The target is a rubrerythrin diiron-binding domain-containing protein from Magnetococcaceae.

Target sequence: MNTVTAILKQALAHEAKGTAIYEKAAEITTHDDSRMLFLELAQMEDGHATQLIEQAAKSFKDINAAELKKFVDEEEGKPAPEAIVAEMADGEMRDVLNAALRFEKEAIDHYNNLLGAVESDDLKRLCQTLLKEEQGHVKQIERTLMSLDMPDEERPDL

Starting binder sequence: NRYRPFFYRLFRRHLRRLEGLSPGERRAVRREFADARARIKEIIATVPDPEEAARQIAAVIDAL

The predicted pose of the binder on its target:
């Protein structure tokens, strides 16, 4: 397995775990507002995984998109990590979002370290793209956390 | 928001549809419900009569 594919699989496994986390949170929660949010976040993570596969197949010669899609399916079939499920408690929105925020920040740390270690310009560009995507996930989660402090009538729809 | 209960119905139905599905099937359901959500938002934005909008939104959900 080449280095590009290895980095992509790490990123796709992270996206698949995010999808599994949010779907598990939707199963646990008893609140309609929370369920709505968690399923929307799962949809967003799934969309990012699809976009990453398509972009990588265009940018790198030896990428097998069908193989990467199959890999995502296998990773999504795995249960959400036990430590993260414990942090989600009873599926309360703030608990789930805080657990997700920690999950996404770990990926940011990983890609920052990888960016400093890779030598080729193509690999640096890939790591920078992945880092930007994870930073976007963090910003979305932080905006959603801030919205929880607003009165219901002022909260934006997702 | 007067349309929020429809979104609750949409996402409860979404969760029920995911039961027992393979990852590929779950992905297809996510896409179907994302499309329905987008259609509902379009109805809200373009149909000024709230009762007519509600009828159209209910029809989108019922077709799922």

All structures and binding changes described here were predicted by computation, and none was checked by measurement.

The first variant changed Arg27 to Asn in the binder's second helix, where the arginine formed salt bridges with the target's Asp46, Asp73 and Glu76. Predicted binding was sharply reduced, and no reliable complex emerged. A short, neutral asparagine probably could not hold that acidic cluster.

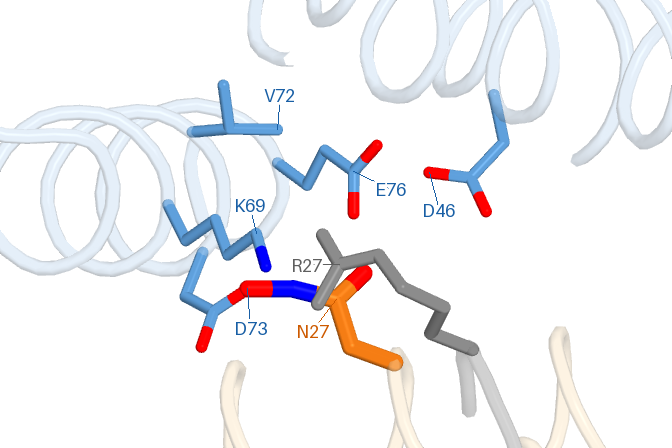
Arg27 to Asn near the target's Asp46, Asp73 and Glu76, with the old side chain in gray, the new one in orange and target residues in blue. Dashes in these pictures mark polar contacts in a single prediction; only those that persist from model to model count as bonds in the text.

One turn along, the binder's Arg30 lay against the target's Thr19 and paired with Glu23, Asp46 and Glu76. Changing Arg30 to Met was expected to hurt badly, and the binder's placement became uncertain. Methionine is long and flexible like arginine, so the missing charge and hydrogen bonds were the likely problem.

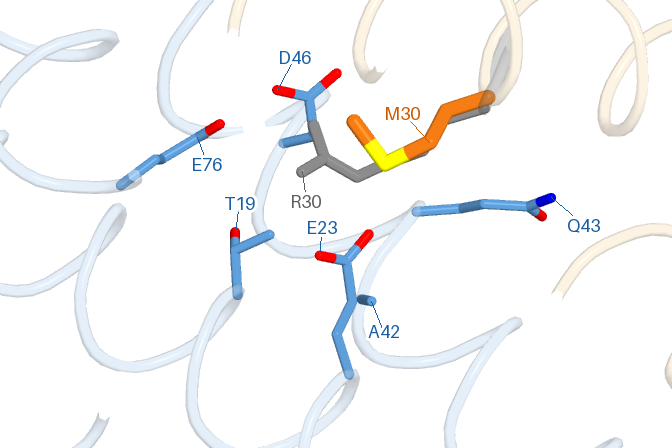
Arg30 to Met, laid onto the earlier design's pose, near the target's Glu23, Asp46 and Glu76.

Arg30 to His put a ring at the same acidic site. Predicted binding fell steeply, with no dependable bound structure. Histidine is shorter and mostly uncharged at neutral pH, which presumably left the carboxylates without a partner.

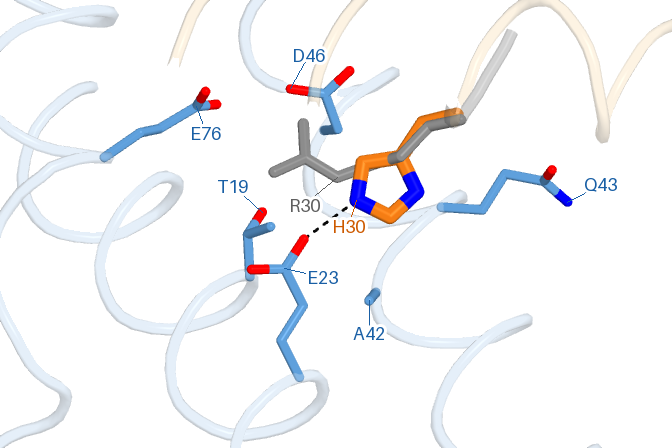
Arg30 to His, with the target's Thr19, Glu23, Asp46 and Glu76.

Farther down the second helix, Arg37 to Lys altered a residue that rested on the target's Glu40 and formed a salt bridge with it. Predicted binding improved, making this the best design so far. Lysine kept the same contacts, so they did not explain the gain.

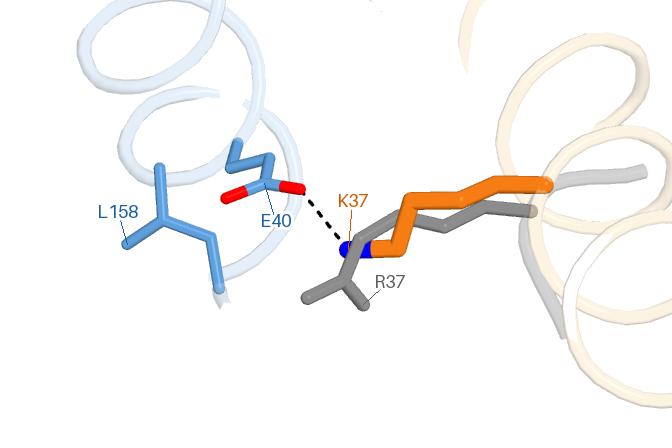
Arg37 to Lys beside the target's Glu40 and Leu158.

With Lys37 carried forward, the next mutation was Arg12 to Thr in the first helix, where the arginine paired with the target's Asp32 and leaned on Arg35. It was expected to hurt considerably, and the complex could not be modelled with confidence. Threonine probably lacked the reach and charge to engage Asp32.

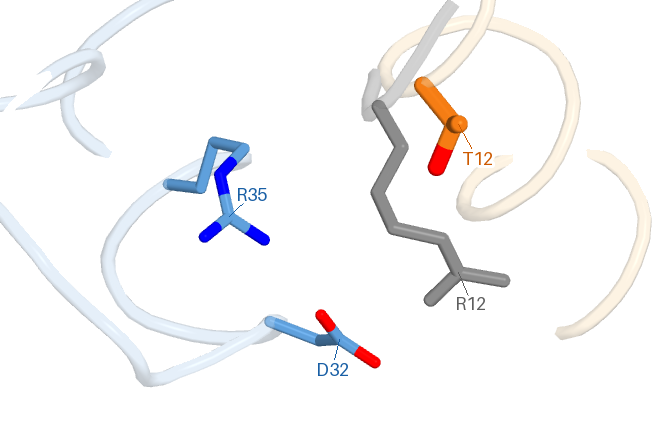
Arg12 to Thr near the target's Asp32 and Arg35.

Leu18 to Ala trimmed a binder side chain that sat against the target's Glu23. Predicted binding was greatly reduced, and no convincing arrangement was found. The leucine may have shielded the salt bridges around Glu23 or supported the binder's own fold.

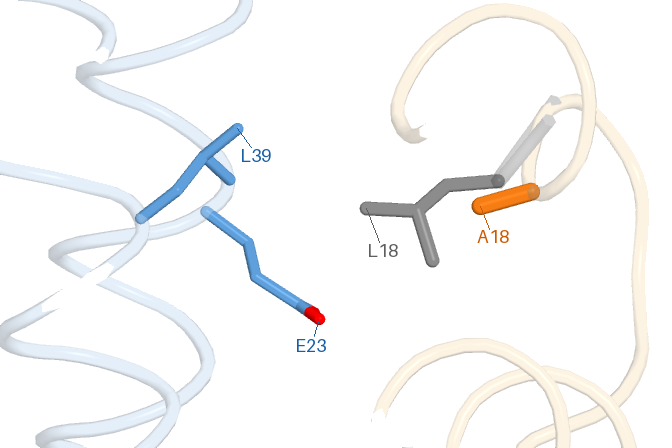
Leu18 to Ala, with the target's Glu23 and Leu39.

The binder's Leu15, in the first helix, nestled against the target's Ala26, Glu27 and Arg35. Replacing it, Leu15 to Tyr, reduced predicted binding. Tyrosine touched Arg35 and Leu39 but left Ala26 and Glu27, and nearby contacts rearranged, with the binder's Phe11 losing the target's Glu40. The ring was probably too bulky for the leucine's niche.

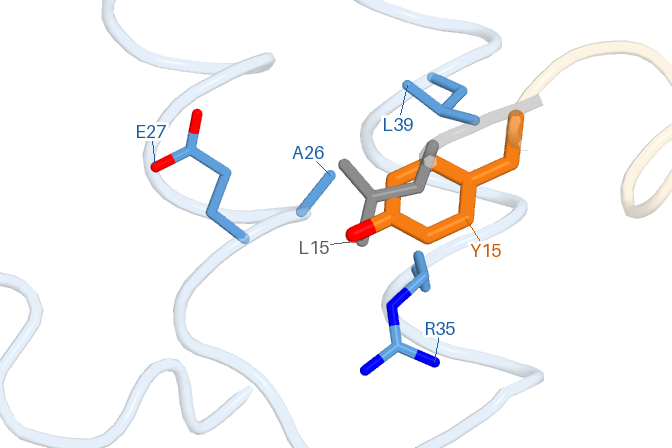
Leu15 to Tyr among the target's Ala26, Glu27, Arg35 and Leu39.

Arg26 to Asn replaced a second-helix residue that made a salt bridge with the target's Glu23. The mutation was expected to hurt severely, and it left no trustworthy model of the complex. Although the binder's Arg30 also paired with Glu23, this acidic surface seemed to need both positive charges.

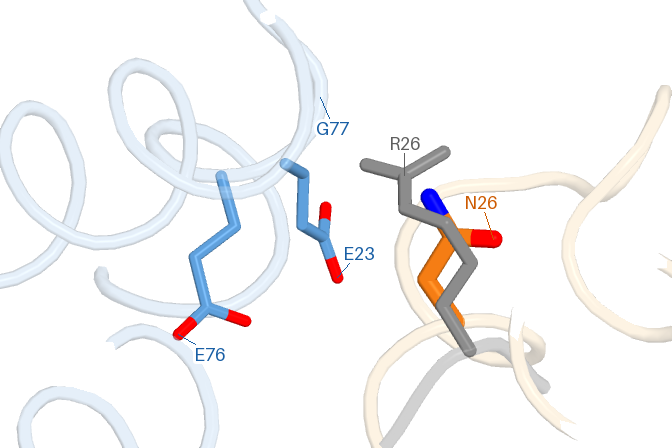
Arg26 to Asn near the target's Glu23, Glu76 and Gly77.

Phe11 to Tyr added a hydroxyl to a first-helix ring that lay across the target's Met36, Leu39 and Glu40. Predicted binding was greatly improved, and this became the best design so far. Tyrosine kept that packing and added a hydrogen bond to Glu40, while the binder's Arg30 gained a backbone hydrogen bond with the target's Gln43. A greasy patch with an acidic rim likely suited a ring with a polar tip.

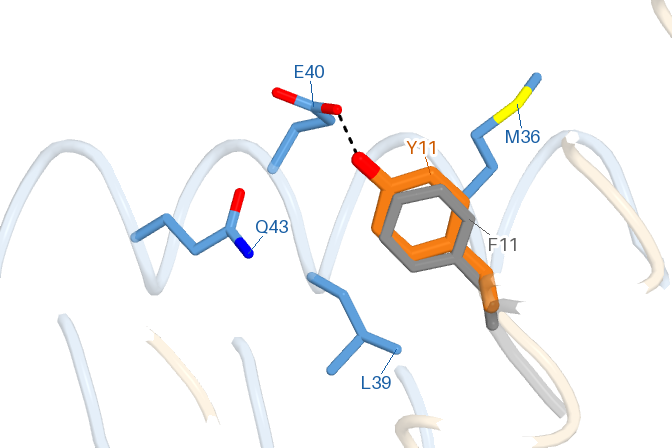
Phe11 to Tyr against the target's Met36, Leu39, Glu40 and Gln43.

The next variant, built on Tyr11 and Lys37, was Gly24 to Lys, at a second-helix position that only grazed the target's Asp73. Predicted binding was essentially unchanged, and the mutation was not kept. Lysine also just brushed Asp73, suggesting that a positive charge near an acid offers little unless the two actually pair.

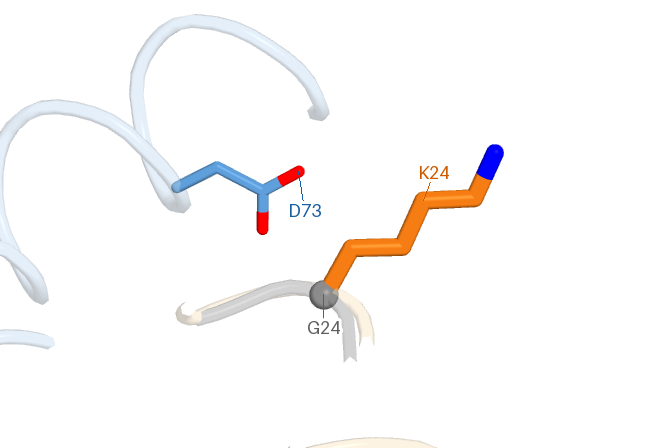
Gly24 to Lys near the target's Asp73.

Two second-helix mutations then came together, Arg31 to Asn and Lys41 to Val. Arg31 had no lasting contact with the target, and Lys41 only skimmed its Asp157 and Leu158. The pair was expected to help, and both were carried into the best design so far. Neither new residue held on to the target, and the binder's Arg30 lost a contact with the target's Ala42. The contacts did not account for the gain, and neither mutation could be credited alone.

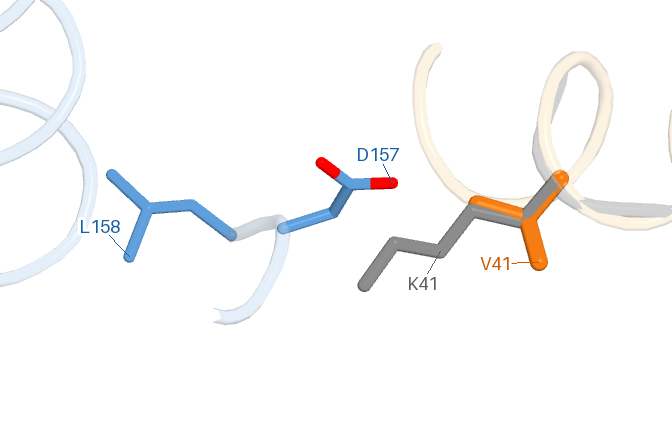
Lys41 to Val near the target's Asp157 and Leu158.

Arg26 to Ile was combined with Ala34 to Val, also in the second helix. Arg26 now bridged the target's Glu23 and Glu27, while Ala34 made only glancing contact with Gln43. Predicted binding dropped heavily, and the binder had no well-defined placement. Losing the salt bridges would fit the earlier result with asparagine at position 26, though the valine may have contributed.

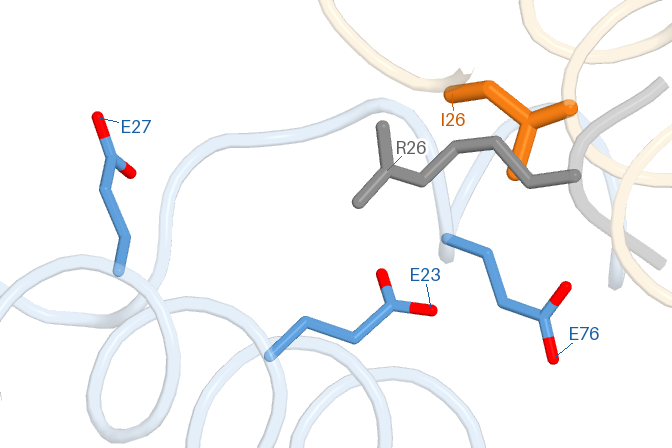
Arg26 to Ile, with the target's Glu23, Glu27 and Glu76.

Another variant joined Tyr11 to Ser with Phe33 to Arg. The tyrosine covered the target's Met36, Leu39 and Glu40, and the second-helix phenylalanine hardly reached Gln43. Together they were expected to hurt a great deal. Ser11 touched only the target's Arg35, while Arg33 settled on Leu39 and paired with Glu40. The new salt bridge apparently could not make up for removing two aromatic rings, whose separate effects remained unknown.

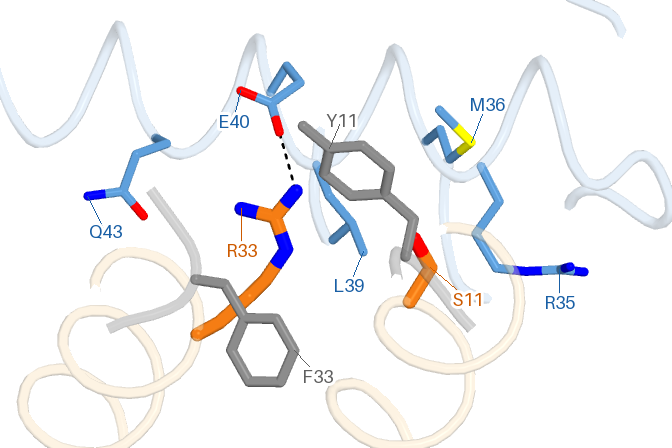
Tyr11 to Ser and Phe33 to Arg around the target's Arg35, Met36, Leu39 and Glu40.

Near the start of the first helix, Arg4 to Asn changed a residue that by now only brushed the target's Asp33 and Asp157. Predicted binding stayed about the same, so Arg4 was retained. Asparagine made no persistent contact, and the binder's Arg27 stopped packing against the target's Asp46. This peripheral arginine probably contributed little.

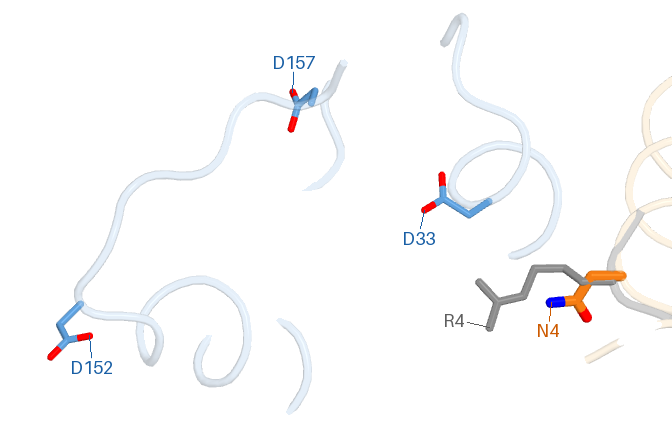
Arg4 to Asn near the target's Asp33, Asp152 and Asp157.

Tyr11 to Met and Arg26 to Asn together changed the binder's ring on the target's Met36, Leu39 and Glu40 and its salt bridges to Glu23 and Glu27. Predicted binding was much reduced, without a credible bound structure. Asn26 had already been very costly alone, so the variant said little about methionine at position 11.

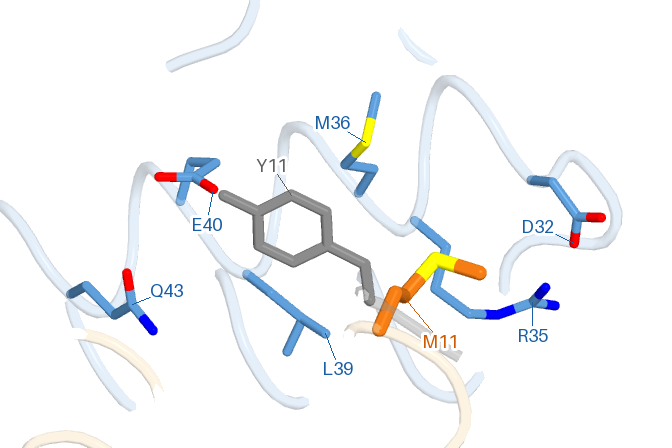
Tyr11 to Met beside the target's Met36, Leu39 and Glu40.

Tyr11 to Phe and Lys37 to Arg restored two starting residues, replacing the binder's hydrogen-bond and salt-bridge partners for the target's Glu40. The combination was expected to hurt substantially. The ring still packed and Arg37 still paired with Glu40, but the hydrogen bond was gone, as were the binder's contacts from His14 to Gln43, Leu18 to Glu23 and Arg26 to Glu27. This agreed with the separate predicted gains from Tyr11 and Lys37.

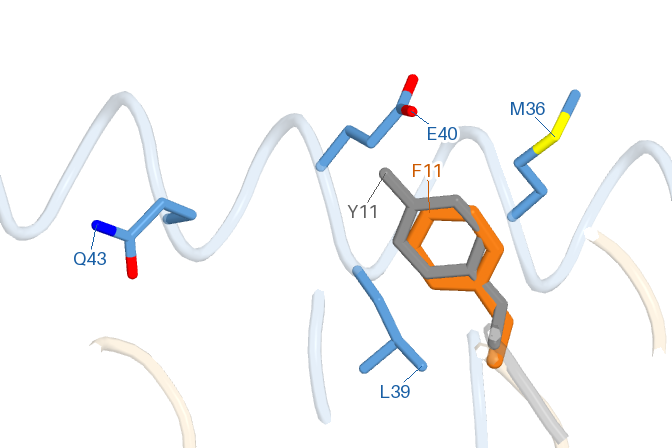
Tyr11 to Phe against the target's Met36, Leu39, Glu40 and Gln43.

Tyr11 to Pro again replaced the ring lying on the target's Met36, Leu39 and Glu40. Predicted binding suffered a large loss, and the docking became unreliable. Proline offered neither the broad ring nor the hydroxyl, and it probably distorted the binder's first helix as well.

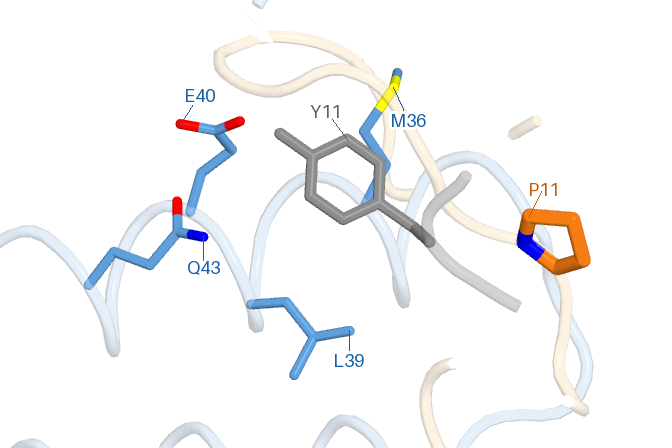
Tyr11 to Pro, laid onto the earlier design's pose, near the target's Met36, Leu39 and Glu40.

Arg30 to Asn shortened the binder residue that touched the target's Thr19 and Gln43 and paired with Glu23, Asp46 and Glu76. Predicted binding was reduced. Asparagine barely reached Gln43 and Glu76, and the position's salt bridges vanished, the likely cause. The drop was milder than with methionine or histidine, although those had been tested in the starting design.

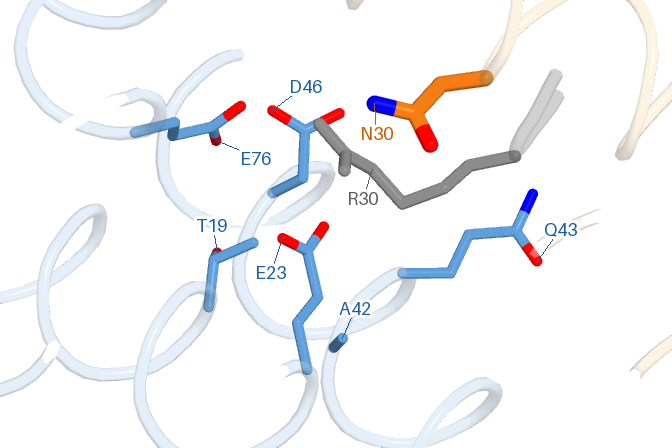
Arg30 to Asn, with the target's Glu23, Gln43, Asp46 and Glu76.

Arg30 to Tyr placed an aromatic side chain where the arginine met those same target acids. It was expected to hurt markedly. Tyrosine hydrogen-bonded to Glu23 and packed against Glu23, Gln43 and Asp46, while the binder's Pro23 shifted from the target's Glu76 to Glu74. As with the other replacements here, a neutral side chain seemed unable to stand in for arginine's salt bridges.

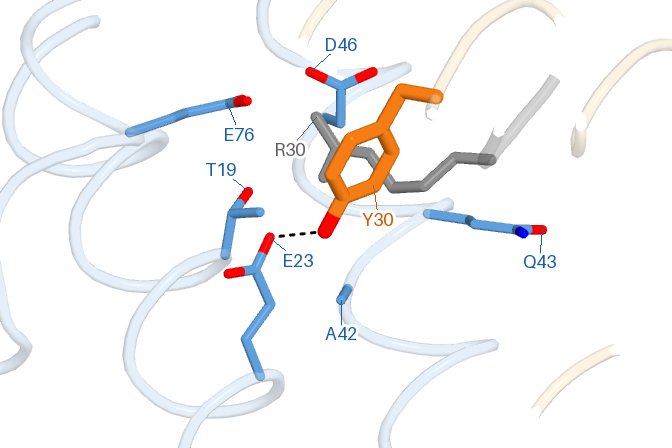
Arg30 to Tyr among the target's Glu23, Gln43, Asp46 and Glu76.

The best design overall carried Phe11 to Tyr, Arg31 to Asn, Arg37 to Lys and Lys41 to Val. Its predicted binding was greatly improved over the start, and its interface was modelled with confidence.

Final binder sequence: NRYRPFFYRLYRRHLRRLEGLSPGERRAVRNEFADAKARIVEIIATVPDPEEAARQIAAVIDAL

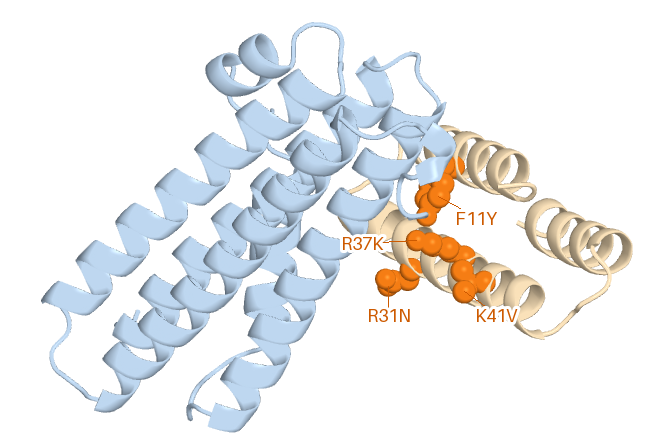
The whole final complex, with the target in pale blue, the binder in pale orange and the side chains that differ from the start as orange spheres.

Against this target, the predictions favored long, positively charged side chains that pair directly with its acids. The binder's Arg26, Arg27 and Arg30 served the surface formed by the target's Glu23, Glu27, Asp46, Asp73 and Glu76, and the binder's Arg12 reached Asp32. Every neutral replacement tried at those positions was expected to hurt. At binder position 37, lysine was preferred to arginine opposite the target's Glu40.

The predictions also favored well-fitted packing along the binder's first helix: tyrosine at position 11, covering the target's Met36 and Leu39 while hydrogen-bonding to Glu40, and leucines at 15 and 18. They argued against proline at 11, a bulky ring at 15 and a small side chain at 18. Charge at the margins seemed to matter much less, since binder positions 4 and 24 were indifferent to the changes tried, and 31 and 41 gave up their charges together with a predicted gain.